The target was a flagellar FlbD family protein from Terriglobia.

Target sequence: MIRLTRLNHASLVLNSDLIEHIDVTPDTVITLTTGQILRVRESADQVIQGIVDFRRKIFGPVESCRVCGEDPDQEVELPSSSISEEPGRID

Starting antibody Fv, numbered sequentially along each chain: VH: EVQLVQSGAEVKKPGASVKVSCKASGYTFTDAIISWVRQAPGQRLEWMGYIHASDGDTKYNEKFTGRVTITRDTSASTAYMELSSLRSEDTAVYYCARTDTRKGKRPNPGLDYWGQGTLVTVSS VL: DIQMTQSPSSLSASVGDRVTITCRASQDIDYALNWYQQKPGKAPKLLLYYADDLESGVPSRFSGSGSGTDYTLTISSLQPEDFATYFCQQFFGTPWTFGGGTKVEIK

All structures were predicted, and every effect on binding was computed from them rather than measured.

The first variant had tyrosine in place of heavy-chain Lys103, in CDR-H3, and was predicted to bind about as well as the parent sequence. The lysine had only grazed target Asp45, so there may have been little to lose. The variant could not be placed reliably on the target, and the lysine stayed.

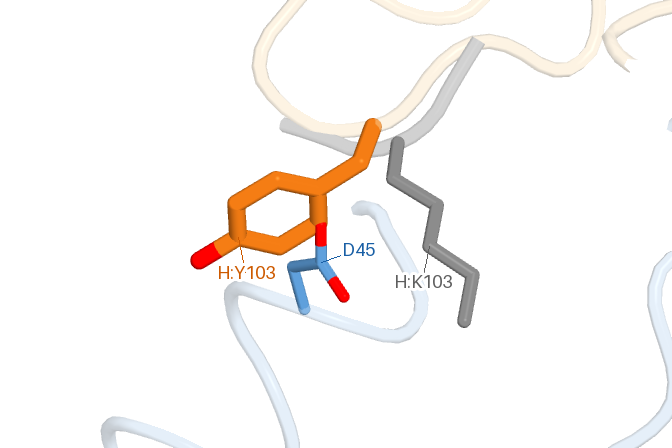
Tyrosine in place of heavy-chain Lys103, overlaid on the parent's pose near target Asp45, with the old side chain gray, the new one orange and the target blue. In every panel, a dashed line is a polar contact in that particular model; the text follows the consensus of the predictions, so the two can differ.

Four light-chain changes came next: histidine in place of Tyr31, valine in place of Ala32, tyrosine in place of Asp52 and methionine in place of Phe91. Together they were computed to be unfavorable and were dropped. In the parent, Tyr31 lay against target Leu7 and Asn8, Asp52 hydrogen-bonded to target His9, and Phe91 rested on target Asp27. Disturbing several contacts at once may have been too much, but the variant's binding mode was uncertain.

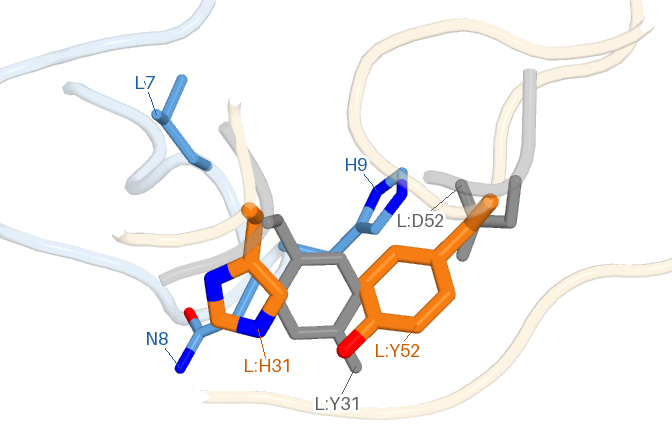
Histidine in place of light-chain Tyr31 and tyrosine in place of light-chain Asp52, with target Leu7, Asn8 and His9.

Isoleucine in place of heavy-chain Thr101, with threonine in place of light-chain Asp30, left predicted binding essentially unchanged. The isoleucine sat against target Val24 as the old threonine had, and light-chain position 30 remained peripheral. Light-chain Phe91 gained a backbone hydrogen bond to target Arg39 while heavy-chain Pro107 lost contact with target Glu42, perhaps an even trade. Neither change was kept.

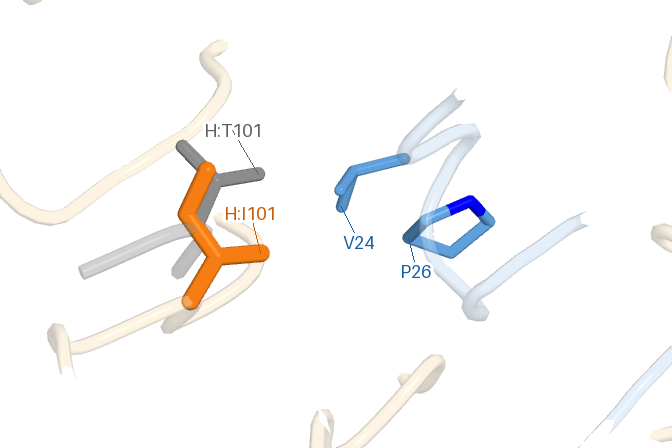
Isoleucine in place of heavy-chain Thr101, with target Val24 and Pro26.

Arginine in place of heavy-chain Lys103 was computed to be neutral. It reached target Asp45 and formed a salt bridge that the lysine had lacked. Exposed charge pairs often gain little over contact with water, which may explain the result. The parent sequence was retained.

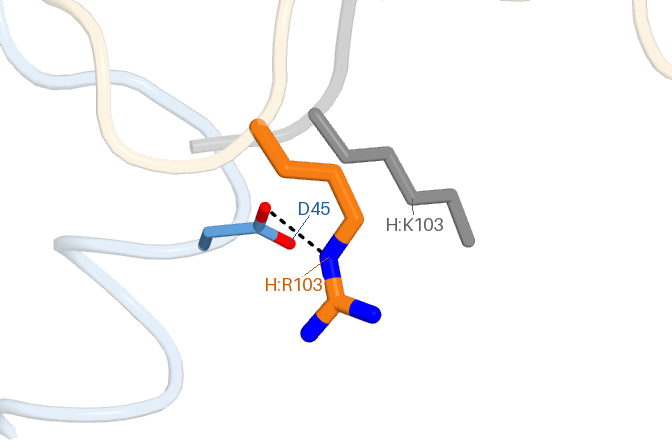
Arginine in place of heavy-chain Lys103, with target Asp45.

Another variant carried asparagine in place of heavy-chain Lys103, tryptophan in place of heavy-chain Pro107, glutamate in place of light-chain Tyr31 and tryptophan in place of light-chain Phe92. It was predicted to bind worse and was discarded. The proline had lain against target Glu42 and Ser43, and the phenylalanine against target Arg39. Larger rings may have crowded those sites, and glutamate was a poor chemical match for target Leu7, but no dependable structure emerged to test either idea.

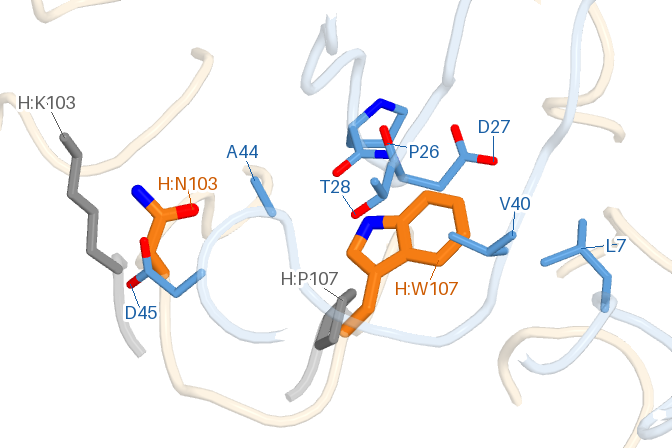
Tryptophan in place of heavy-chain Pro107 and asparagine in place of heavy-chain Lys103, overlaid on the parent's pose, with target residues including Asp27, Thr28 and Asp45.

Isoleucine in place of light-chain Phe92, in CDR-L3, was predicted to improve binding greatly. The backbone hydrogen bond to target Arg39 survived, although the ring's packing against that residue was lost. Elsewhere, heavy-chain Pro107 settled against target Asp27 and Arg41, and light-chain Tyr50 gained a hydrogen bond to target Asp27. The smaller side chain seemingly let neighboring loops seat more closely. This variant became the parent sequence.

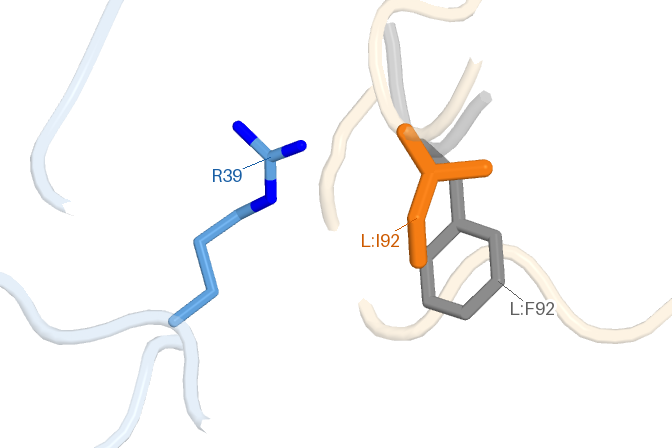
Isoleucine in place of light-chain Phe92, with target Arg39.

With asparagine in place of heavy-chain Pro107 and serine in place of light-chain Asp30, the antibody was predicted to bind better. Proline could not donate hydrogen bonds, whereas the asparagine bonded to target Thr28 and to the backbone of target Val40, Arg41 and Glu42. Heavy-chain Lys105 gained a backbone bond to target Ser43 as heavy-chain Gly104 lost one to target Asp45, and light-chain Ile92 now leaned on target Arg39. The serine stayed marginal, so the asparagine was the likelier cause, though it was not tested alone. Both were carried forward.

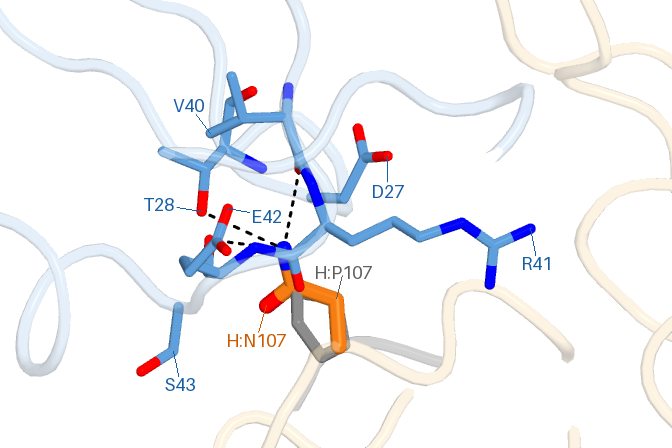
Asparagine in place of heavy-chain Pro107, with target Asp27, Thr28 and Val40 through Ser43.

The next variant combined proline in place of heavy-chain Ile33, glutamine in place of heavy-chain Tyr50, aspartate in place of heavy-chain Pro109 and tyrosine in place of light-chain Phe91. The set was computed to be strongly unfavorable and was rejected. The isoleucine and phenylalanine had both pressed against target Pro26, and the aspartate replaced a residue near target Asp27. Poorer nonpolar packing and charge repulsion were plausible causes, but the modelled complex was too uncertain to tell.

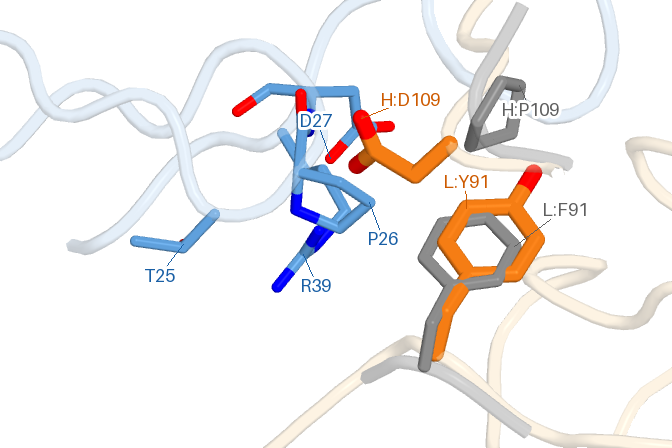
Tyrosine in place of light-chain Phe91 and aspartate in place of heavy-chain Pro109, overlaid on the parent's pose, with target Thr25, Pro26, Asp27 and Arg39.

Isoleucine in place of both heavy-chain Thr101 and heavy-chain Gly104 was predicted to impair binding severely. Ile101 made closer contact with target Val24, while Ile104, like the glycine, only skimmed target Ser43 and Gln46. Heavy-chain Lys103 lost contact with target Asp45, and heavy-chain Arg106 lost a salt bridge with target Glu42. The pair may have shifted CDR-H3 in a way that did not suit these charged neighbors. The parent sequence stood.

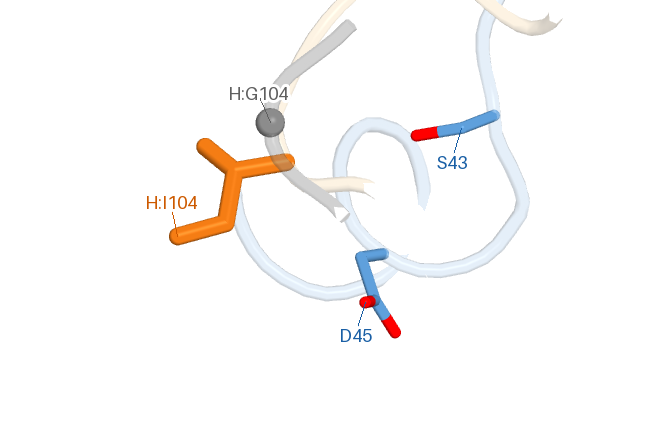
Isoleucine in place of heavy-chain Gly104, with target Ser43 and Asp45.

A variant with arginine in place of both heavy-chain Thr99 and Gly104, glycine in place of light-chain Ser30 and leucine in place of light-chain Tyr50 was predicted to bind far worse. The arginines made new hydrogen bonds to target Pro26 and Ser43. However, the leucine gave up the tyrosine's packing against target Leu7, Asp27 and Arg41 and its bond to Asp27, making only a backbone bond to Arg41. Heavy-chain Ile33 and His52 also lost their hold on target Pro26 and Val24, respectively. These losses apparently outweighed the gains, and nothing was kept.

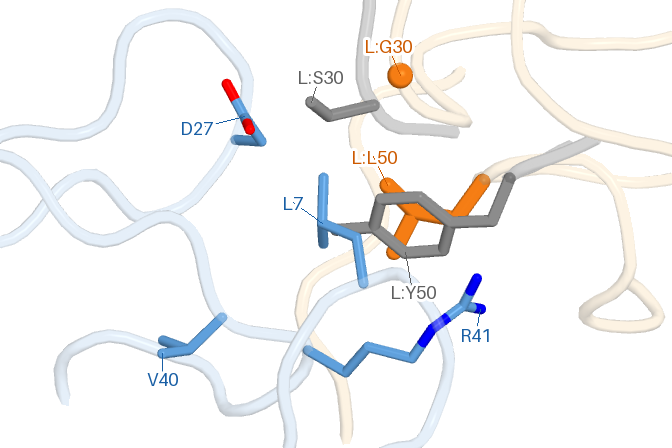
Leucine in place of light-chain Tyr50 and glycine in place of light-chain Ser30, with target Leu7, Asp27, Val40 and Arg41.

Valine in place of light-chain Trp96 was computed to be unfavorable. The tryptophan's broad ring had rested on target Pro26, a common pairing of aromatic and proline rings. Valine made no lasting contact with the target, probably because it was too short, and the tryptophan was retained.

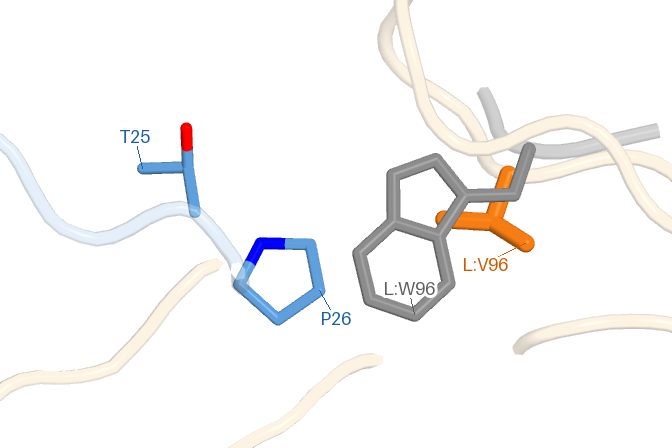
Valine in place of light-chain Trp96, with target Thr25 and Pro26.

Isoleucine in place of heavy-chain Thr99 and arginine in place of heavy-chain Lys103 were tried with glutamine in place of light-chain Asp53 and leucine in place of light-chain Ile92. The combination was predicted to impair binding greatly and was set aside. The antibody docked differently: the glutamine lost the aspartate's salt bridge with target Arg41, the leucine contacted target Ile37 instead of Arg39, and the new isoleucine only brushed target Pro26. With the whole interface shifted, no single change could be blamed.

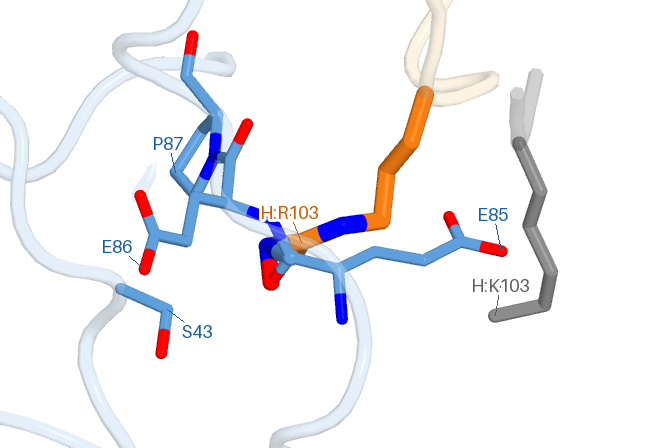
Arginine in place of heavy-chain Lys103, with the parent overlaid on the variant's pose, near target Ser43, Glu85, Glu86 and Pro87.

Four heavy-chain changes in CDR-H3 followed: tyrosine in place of both Asp100 and Lys103, isoleucine in place of Gly104 and tryptophan in place of Arg106. This variant was predicted to bind better and became the parent sequence. The tryptophan traded the arginine's hydrogen bond to target Thr5 and salt bridge with target Glu42 for packing across both residues and target Arg41. The backbones of heavy-chain Tyr103 and Ile104 bonded to target Ser43, and heavy-chain Arg102 paired with target Asp45, although heavy-chain Asn107 lost a few contacts. Tyr100 made no steady contact. Isoleucine at 104 had earlier been part of an unfavorable pair, so its effect probably depended on the surrounding loop.

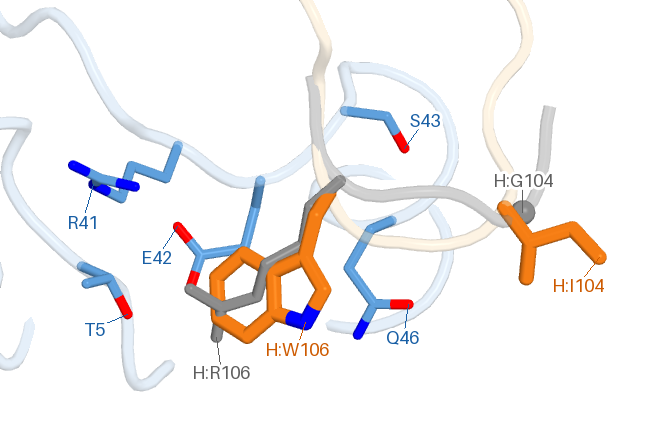
Tryptophan in place of heavy-chain Arg106 and isoleucine in place of heavy-chain Gly104, with target Thr5, Arg41, Glu42, Ser43 and Gln46.

Asparagine in place of heavy-chain Lys105, valine in place of heavy-chain Pro109, leucine in place of light-chain Ser30 and lysine in place of light-chain Asp52 were together computed to be highly unfavorable. Lys105 had lain along target Gln46, and Asp52 had by then formed a salt bridge with target Arg41. Reversing that charge could have caused repulsion, though the variant's placement was unreliable. The changes were dropped.

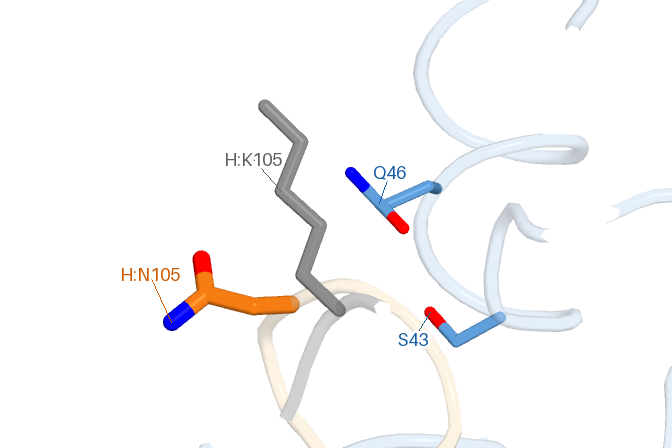
Asparagine in place of heavy-chain Lys105, with target Ser43 and Gln46.

With isoleucine in place of both light-chain Asp52 and Phe91, the antibody was predicted to bind much worse. The salt bridge with target Arg41 and the ring's contact with target Pro26 both disappeared, and heavy-chain Ile104 and Asn107 each lost a hydrogen bond. The isoleucines touched the target only lightly, apparently replacing neither the charge nor the aromatic surface. The parent sequence was kept.

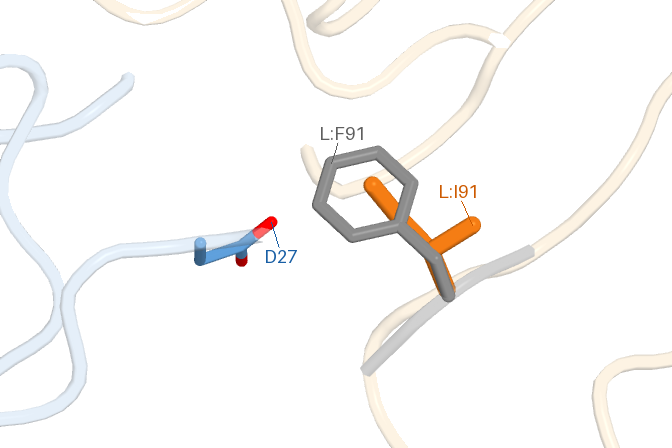
Isoleucine in place of light-chain Phe91, with the parent overlaid on the variant's pose, near target Asp27.

The best design carried heavy-chain Tyr100, Tyr103, Ile104, Trp106 and Asn107 and light-chain Ser30 and Ile92. It had a confidently modelled interface and was predicted to bind far better than the starting antibody.

Final sequence: VH: EVQLVQSGAEVKKPGASVKVSCKASGYTFTDAIISWVRQAPGQRLEWMGYIHASDGDTKYNEKFTGRVTITRDTSASTAYMELSSLRSEDTAVYYCARTYTRYIKWNNPGLDYWGQGTLVTVSS VL: DIQMTQSPSSLSASVGDRVTITCRASQDISYALNWYQQKPGKAPKLLLYYADDLESGVPSRFSGSGSGTDYTLTISSLQPEDFATYFCQQFIGTPWTFGGGTKVEIK

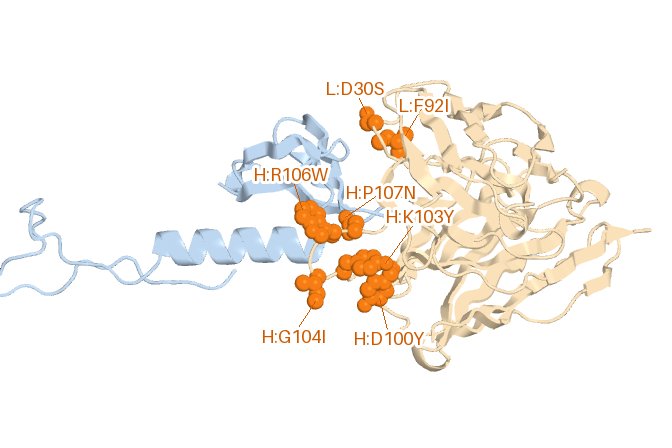
The final complex, with the target pale blue, the antibody pale orange and side chains that differ from the start as orange spheres.

Overall, the predictions favored enclosing target Pro26 with heavy-chain Ile33 and Thr99 and the rings of light-chain Phe91 and Trp96. They favored acidic light-chain residues 52 and 53 facing target Arg41, tyrosines at light-chain 31 and 50 over target Leu7, and isoleucine rather than phenylalanine at light-chain 92 beside target Arg39. Along target Arg41 to Ser43, the preferred CDR-H3 offered backbone hydrogen bonds, a small polar side chain at 107 and a broad aromatic one at 106. The evidence was firmest for light-chain 92 and 96, which were changed singly.

An added salt bridge from heavy-chain 103 to target Asp45 brought no predicted benefit. The predictions argued against shrinking the rings around target Pro26, replacing light-chain Tyr50 or removing the acids near target Arg41, although most of that evidence came from combined changes.